# Substitutions in a nanobody designed against azurin

The target was azurin from Verrucomicrobiota: MKKFLLTTAVVALTTGISVADTKADAAKADVKVTITGNDQMKYDKGEIEAKAGQTIAITFKNIGALPKEAMGHNVVILKPGSDIVKFAIGGVANKAGDYLPLDPALAALVVAKTKILGPKEEETIVFKAGAAGDYPFLCTFPGHFGIMKGVLKVK

The starting nanobody was: QVQLQESGGGLVQPGSSLRLSCAASGFDFKGFNLHWVRQAPGKGPEWVSIIAGIGNTTNYATSVKGRFSISRDNPSKTLYLQMNSLRPEDSAVYYCARPDPDAEGYDIWDIFGYRGQGTQVTVSS

Backbone model:
Amino acid sequence: MKKFLLTTAVVALTTGISVADTKADAAKADVKVTITGNDQMKYDKGEIEAKAGQTIAITFKNIGALPKEAMGHNVVILKPGSDIVKFAIGGVANKAGDYLPLDPALAALVVAKTKILGPKEEETIVFKAGAAGDYPFLCTFPGHFGIMKGVLKVK
Amino acid sequence: QVQLQESGGGLVQPGSSLRLSCAASGFDFKGFNLHWVRQAPGKGPEWVSIIAGIGNTTNYATSVKGRFSISRDNPSKTLYLQMNSLRPEDSAVYYCARPDPDAEGYDIWDIFGYRGQGTQVTVSS
């Protein structure tokens, strides 16, 4: 008797959003913000304001000169009430995944994120503001969250 | 008061190994990322390696990757740099460094404002 080998096809769900679609979506955003991170381990902004339901475009620029491996930066926006310390600690071993936690409970807190950027790199993310609340944001590069943090205030 | 003190440098031949040490005090050692930065005569400073305070994540400059290994011992508040397969271009003063996020200025020594006196490594044939 021959056993059937069931080959499970893993369907990878990809977002259909291209780089061109992101640029077009950013141009239409209700709120457009540029945030920089630097070699002094600082964001230039600690607060972003939006209204519930608005589309937000964030352009993040690493304006530093140090290598990504020494002073890489991202912006990760979390749901209201998230514990940023627990989130950041949960990701420190995940260099290949931009120091984001792999624990599903922590990963589910992410509203929007950039990659870890090296010097002079930039990335734009576009997302819709959810319900009113204070959405913390941070850099997940190990040890940066103590200084590199802020709040997206949604009214 | 933050204090960092490097040791273990010396004069060696190419292909040799050295282990640098850095004794730290005056801050919560395990809470901070720590770095090695080196400066050769007549050149600007060069970042060499980082070890995270949280977890044990390490990174290296491409010029030393595969040859150098950074480590830390939190109970003894000591940072290490194991340097293998040393080359003449590794000759420099090596500094153990902690970032100073309150520093004014943008050069690497402003960013790594907490450092010791350095230890000289000379690799000559």

Nothing here was measured in an experiment; all structures and binding effects are computational predictions.

## D102N/I111L

We began with the starting design as the reference, and with two substitutions in its CDR3. D102 had grazed the target's K42, and I111 had rested against the target's D39 and L66. Our calculations indicated that D102N/I111L disfavored complex formation. The candidate could not be placed reliably on azurin, so we could not tell whether the lost charge or the altered branching mattered more. The reference stayed.

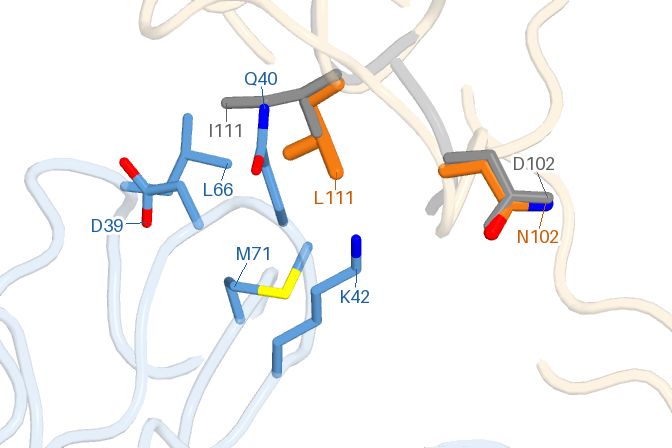
D102N/I111L laid onto the earlier design's pose, with old side chains in gray, new ones in orange, and target residues including D39, K42 and L66 in blue. Each close-up shows one of several predicted models, with close polar atoms joined by dashes; the description keeps to bonds found in a majority of the models.

## I54M/Y106P

In CDR2, I54 had lain against the target's hydrophobic I89 and F145, while Y106 in CDR3 had leaned on the target's Q40. In predicted binding, I54M/Y106P made the nanobody inferior to the reference. No dependable pose emerged. A more flexible methionine or a backbone-restricting proline could each have been costly, and neither was kept.

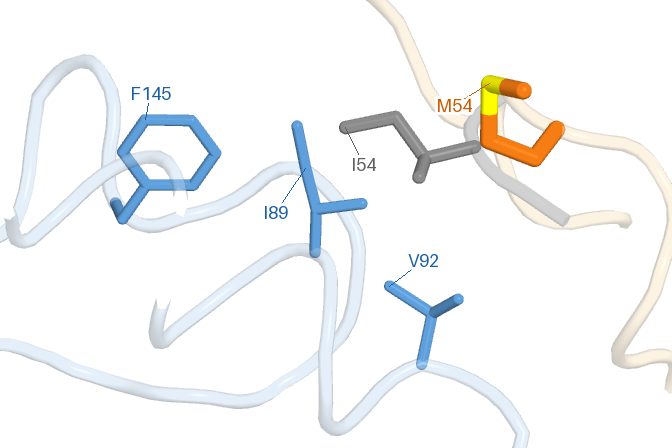
I54M beside target residues I89, V92 and F145.

## A52G/F112Y

A52 in CDR2 had just reached the target's P142, and F112 in CDR3 had packed against the target's L66. Binding after A52G/F112Y was predicted to be weaker, and the reference stood. With the pose uncertain, we could only speculate that glycine loosened CDR2 or that a hydroxyl was unwelcome beside leucine.

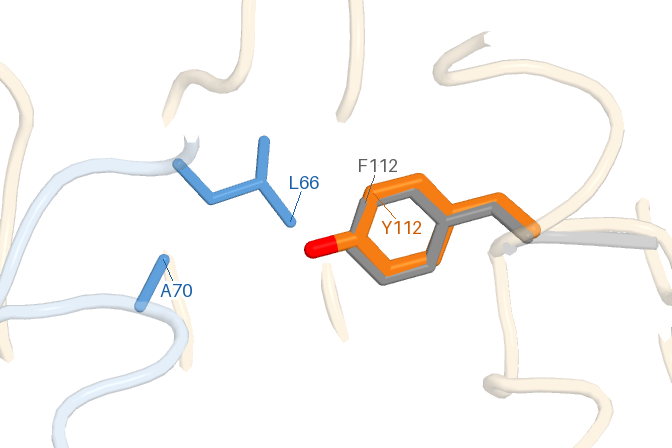
F112Y laid onto the earlier design's pose, with target residues L66 and A70.

## N59S/I111L

N59 in CDR2 had packed against the target's E69 and hydrogen-bonded to its backbone, as well as to the target's K95 and Y99. I111 had contacted the target's D39 and L66. Our calculations indicated that N59S/I111L worked against complex formation, so it was dropped. There was no trustworthy pose to inspect, though serine may have been too short to reach all of asparagine's partners.

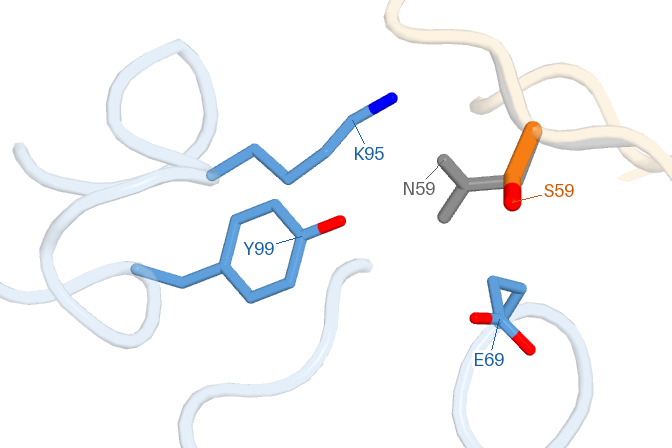
N59S laid onto the earlier design's pose, with target residues E69, K95 and Y99.

## I50K/I111K

Here two isoleucines became lysines: I50 in CDR2, which had sat against the target's F141, and I111, next to the target's D39 and L66. In modelled binding, I50K/I111K left the nanobody inferior to the reference, which we retained. Its placement was unresolved. Lysine might have paired with the aspartate, but putting charges against phenylalanine and leucine plausibly cost more than that could repay.

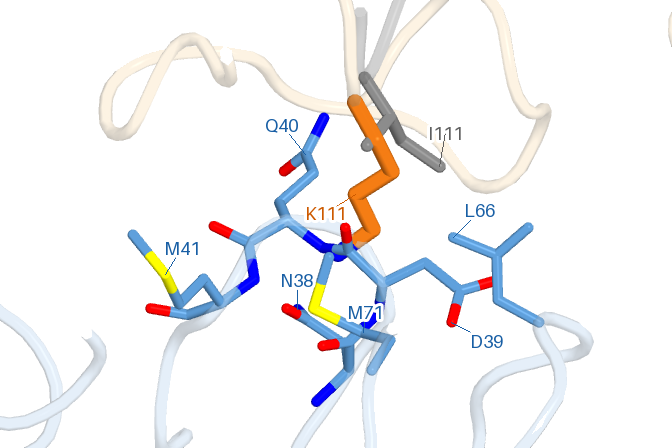
I111K laid onto the earlier design's pose, with target residues including D39, L66 and M71.

## G31L/A52F

G31 in CDR1 had made no persistent contact with azurin, and A52 in CDR2 had only brushed the target's P142. Binding after G31L/A52F was predicted to be far stronger, and this candidate became the reference.

L31 still had no steady partner, but F52 now packed against the target's Y99, F141 and P142. Two aromatic rings and a proline offer the broad, largely nonpolar surfaces that suit a phenyl ring, and alanine had been too small to cover them. That made F52 the likelier source of the gain, although the substitutions were never tested separately.

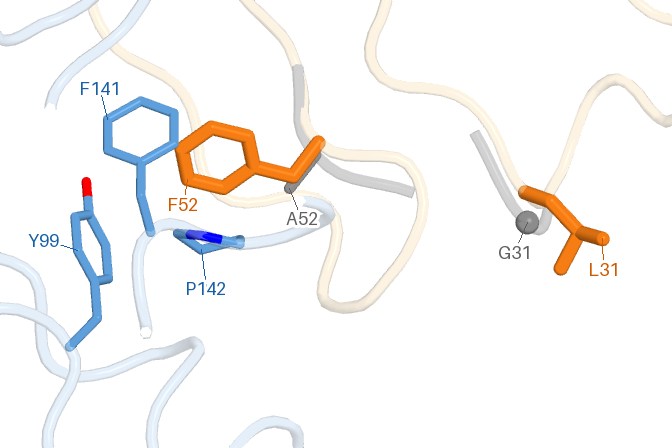
G31L/A52F with target residues Y99, F141 and P142.

## I54L/P99I

In the new reference, I54 in CDR2 rested on the target's V92, while the nanobody's P99 in CDR3 had no lasting contact. Our calculations indicated that I54L/P99I favored complex formation, and both substitutions were carried forward.

I99 now packed against the target's M71, whereas L54 only skimmed the target's V92, G143 and F145. Elsewhere, N59 lost its hydrogen bond to the target's Y99, and I111 lost its packing against the target's L66. The hydrophobic pairing of isoleucine with methionine may have outweighed those losses, though removing a proline could also have let the loop settle differently.

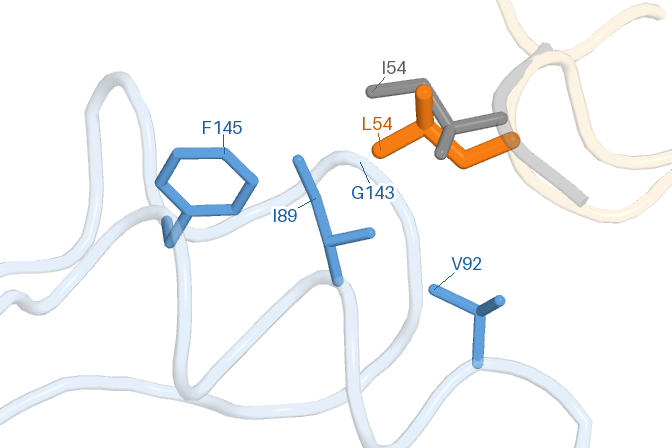
I54L with target residues I89, V92, G143 and F145.

## I108Y/I111Y

Within CDR3, I108 lay against the target's L66, and I111 now lay against the target's D39 and Q40. For binding azurin, I108Y/I111Y was predicted to make the nanobody far inferior to the reference, and it was set aside. The calculations did not settle on a convincing complex. Two tyrosines may simply have been too bulky for spaces that accommodated isoleucines.

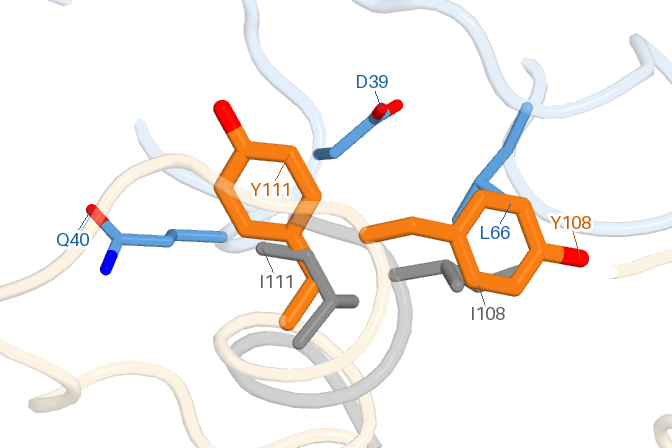
I108Y/I111Y with target residues D39, Q40 and L66.

## E104Q/I111L

E104, also in CDR3, had made glancing contact with the target's Q40, and I111 had packed against that residue and the neighboring D39. Computed binding after E104Q/I111L was far weaker, leaving the reference unchanged.

Q104 still grazed Q40, and L111 contacted the target's D39 and L66. In CDR2, T57 gained a hydrogen bond to the backbone of the target's V92, and N59 gained packing against the target's K95. In CDR3, however, P101 came off the target's I147, and the G105 backbone lost its hydrogen bond to Q40. Two conservative substitutions had apparently shifted CDR3, and the gains elsewhere did not compensate.

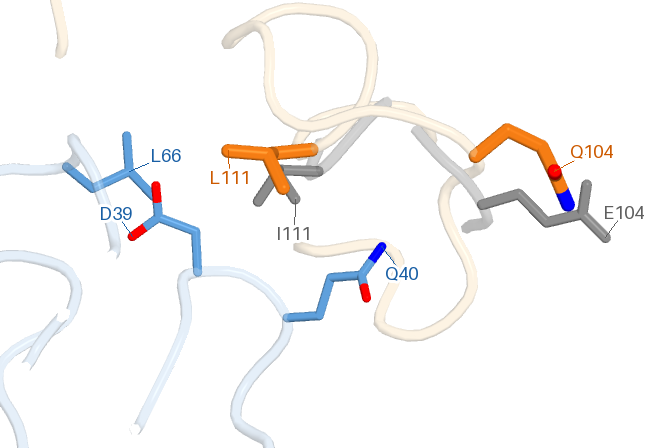
E104Q/I111L with target residues D39, Q40 and L66.

## E104K/G105S

This candidate reversed the charge of E104, at the edge of the target's Q40, and added a side chain to G105, whose backbone had hydrogen-bonded to that glutamine. Our calculations indicated that E104K/G105S strongly disfavored complex formation, and it was not kept.

K104 found no stable contact, and S105 only brushed Q40, without the hydrogen bond. Glycine allows backbone conformations that other residues adopt poorly, and this bond may have required one. The charge reversal could have added to the cost.

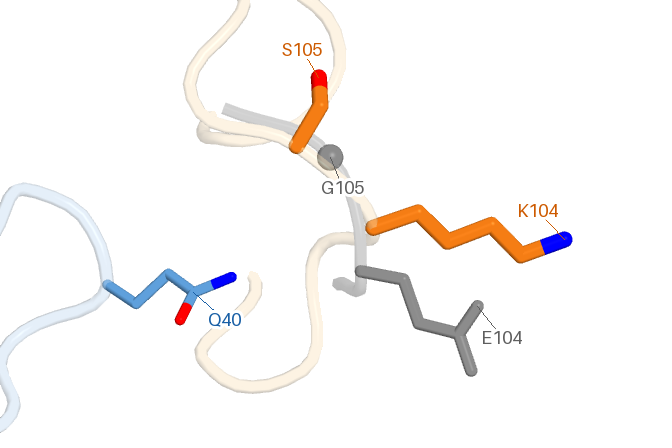
E104K/G105S with target residue Q40.

## T57G/G105Y

T57 in CDR2 had lightly touched the target's V92, A93 and K95, while G105 had supplied the backbone bond to the target's Q40. In predicted binding, T57G/G105Y made the nanobody far inferior to the reference, which stayed in place.

G57 had no regular contact, and Y105 merely grazed Q40. The nanobody's Y106 and I111 stopped packing against Q40, although its I99 began to, and T58 lost its backbone hydrogen bond to the target's K95. A large ring in place of glycine had plausibly rearranged the loop around Q40.

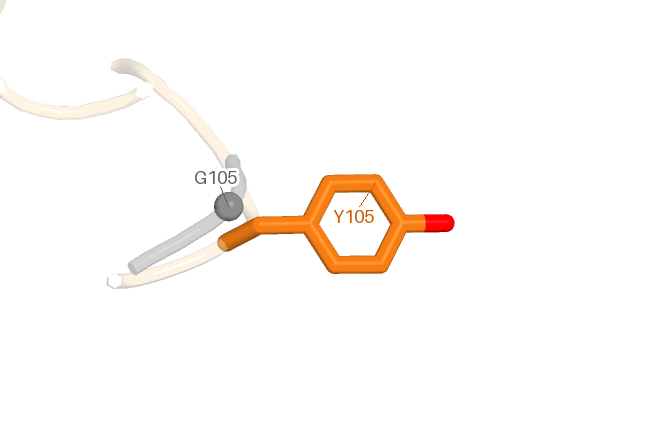
G105Y, with no target residue close enough to be drawn.

## G105S/Y106D

Next to G105 and its bond to the target's Q40, Y106 had rested on the target's N38 and Q40. Binding after G105S/Y106D was predicted to be weaker, so the reference held. S105 again kept only a slight touch on Q40, and D106 had no consistent partner. On this candidate alone, either the missing hydrogen bond or the missing ring could have explained the result.

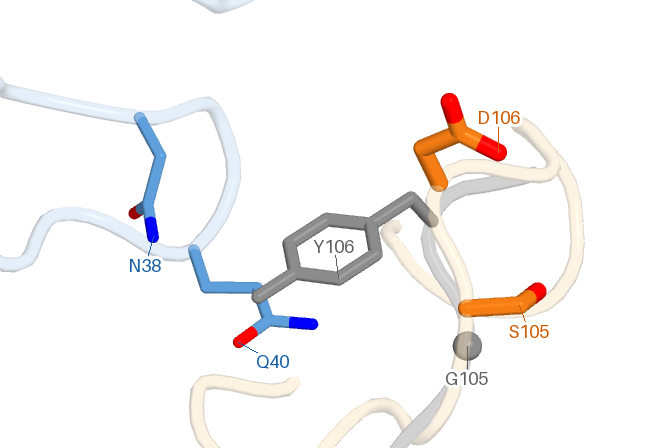
G105S/Y106D with target residues N38 and Q40.

## G105Q/I111T

Both of these CDR3 positions had engaged the target's Q40, G105 through its backbone and I111 through packing that extended to the target's D39. Our calculations indicated that G105Q/I111T disfavored complex formation, and it too was discarded. Q105 made only marginal contact with Q40, and the smaller T111 kept D39 alone. Another replacement for glycine had lost the same bond, suggesting that backbone shape mattered here more than side-chain chemistry.

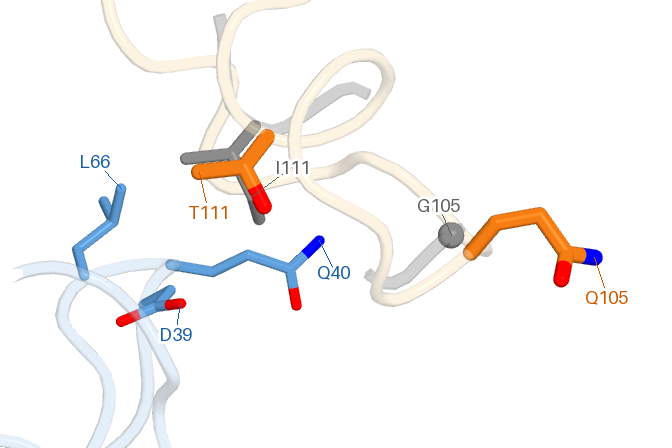
G105Q/I111T with target residues D39, Q40 and L66.

## F52Y/I108V

F52 in CDR2 had nestled against the target's Y99, F141 and P142, and I108 in CDR3 against the target's L66. In modelled binding, F52Y/I108V left the nanobody far inferior to the reference and was not adopted. With just a hydroxyl added and a carbon removed, the candidate no longer had a reliable pose. The hydroxyl may have been buried without a partner, or valine may have fallen short of L66.

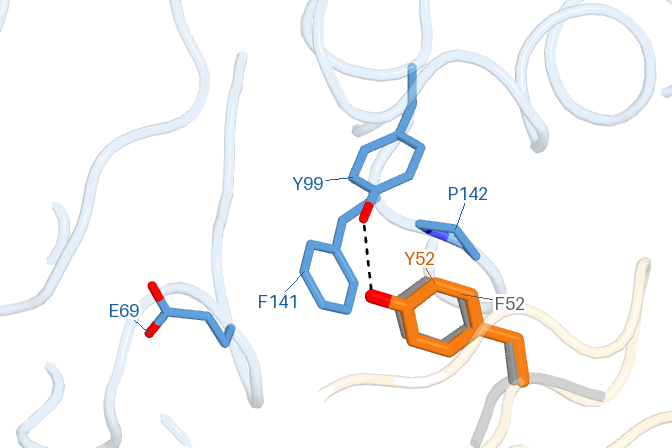
F52Y with target residues E69, Y99, F141 and P142.

## T58Y/F112W

T58 in CDR2 had hydrogen-bonded through its backbone to the target's K95, and F112 in CDR3 had leaned on the target's L66. Predicted binding after T58Y/F112W was far weaker, and the reference remained.

Both new residues preserved those contacts. N59 even regained its hydrogen bond to the target's Y99, while I111 lost its packing against the target's Q40. These modest changes did not explain so large a drop.

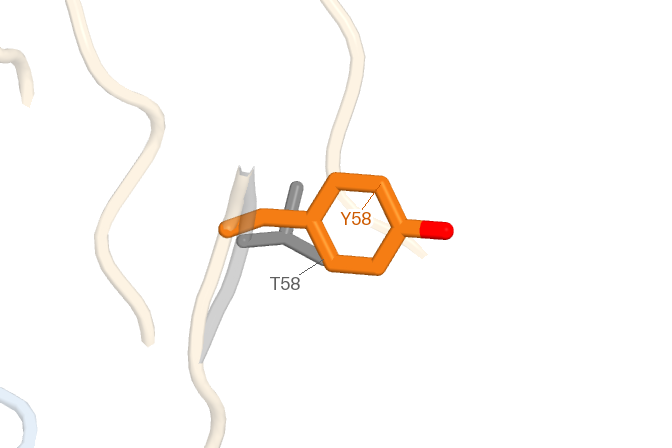
T58Y, with no target residue near enough to be shown.

## T57G/Y106D

T57 in CDR2 had skimmed the target's V92, A93 and K95, and Y106 in CDR3 had packed against the target's N38 and Q40. Our calculations indicated that T57G/Y106D favored complex formation, and it became the reference.

G57 made no steady contact, and D106 barely reached Q40. Two backbone hydrogen bonds also disappeared, from T58 to the target's K95 and from A103 to the target's Q40, so the contacts did not account for the improvement. Each substitution had earlier lost when paired with a replacement of G105, which pointed to that glycine's removal as the likely problem in those candidates.

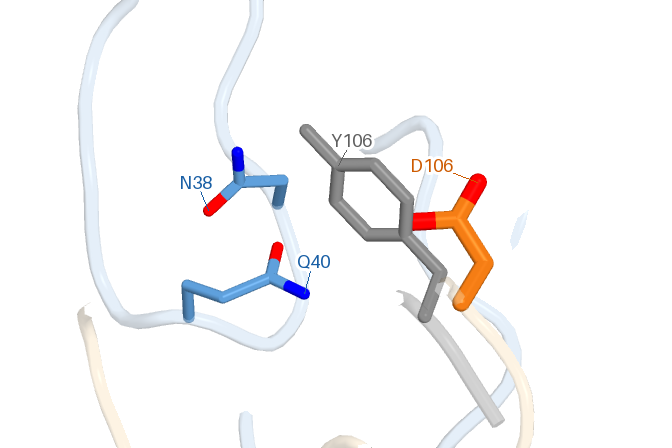
Y106D with target residues N38 and Q40.

## The design carrying G31L/A52F/I54L/T57G/P99I/Y106D

That last candidate was the best overall, with a confidently modelled interface and predicted binding far better than at the start.

Its sequence was: QVQLQESGGGLVQPGSSLRLSCAASGFDFKLFNLHWVRQAPGKGPEWVSIIFGLGNGTNYATSVKGRFSISRDNPSKTLYLQMNSLRPEDSAVYYCARIDPDAEGDDIWDIFGYRGQGTQVTVSS

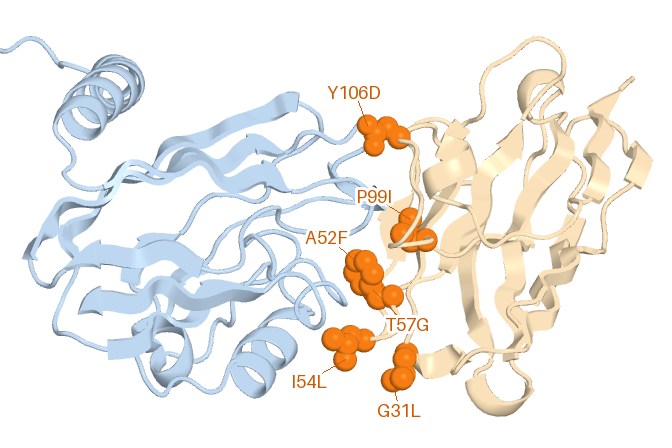
The whole final complex, with azurin in pale blue, the nanobody in pale orange, and side chains that differ from the start as orange spheres.

## What the predictions favored against azurin

The predictions favored nonpolar side chains fitted to the target's hydrophobic patches. The largest gain came with a phenylalanine at nanobody position 52, against the target's Y99, F141 and P142, and another came with an isoleucine at position 99, against the target's M71. I108 and F112 covered the target's L66. Further packing came from I111 on the target's D39 and from framework W47 on the target's E69 and A70.

They also favored well-placed polar contacts around that packing. The nanobody's asparagines N33 and N59 bonded to the target's backbone at P142 and E69, respectively, and N59 also reached the target's K95. The acidic D102 formed a salt bridge with the target's K42, while P101 offered that lysine a backbone hydrogen bond and packed against the target's I147. Position 105 appeared to need glycine, since every replacement lost the backbone bond to the target's Q40. By contrast, the original side chains at 57 and 106 were dispensable, at least when changed together.

Because substitutions always came in pairs, the cautions remained inferences. The predictions argued against any side chain at 105 and against replacing I111, where leucine, lysine, tyrosine and threonine all appeared only in losing candidates. With less evidence, they argued against shortening N59, placing a charge at 50, adding a hydroxyl to F52, or resizing I108 and F112. Overall, they favored reaching additional hydrophobic surface on azurin while preserving the CDR3 backbone bonds from P101 and G105.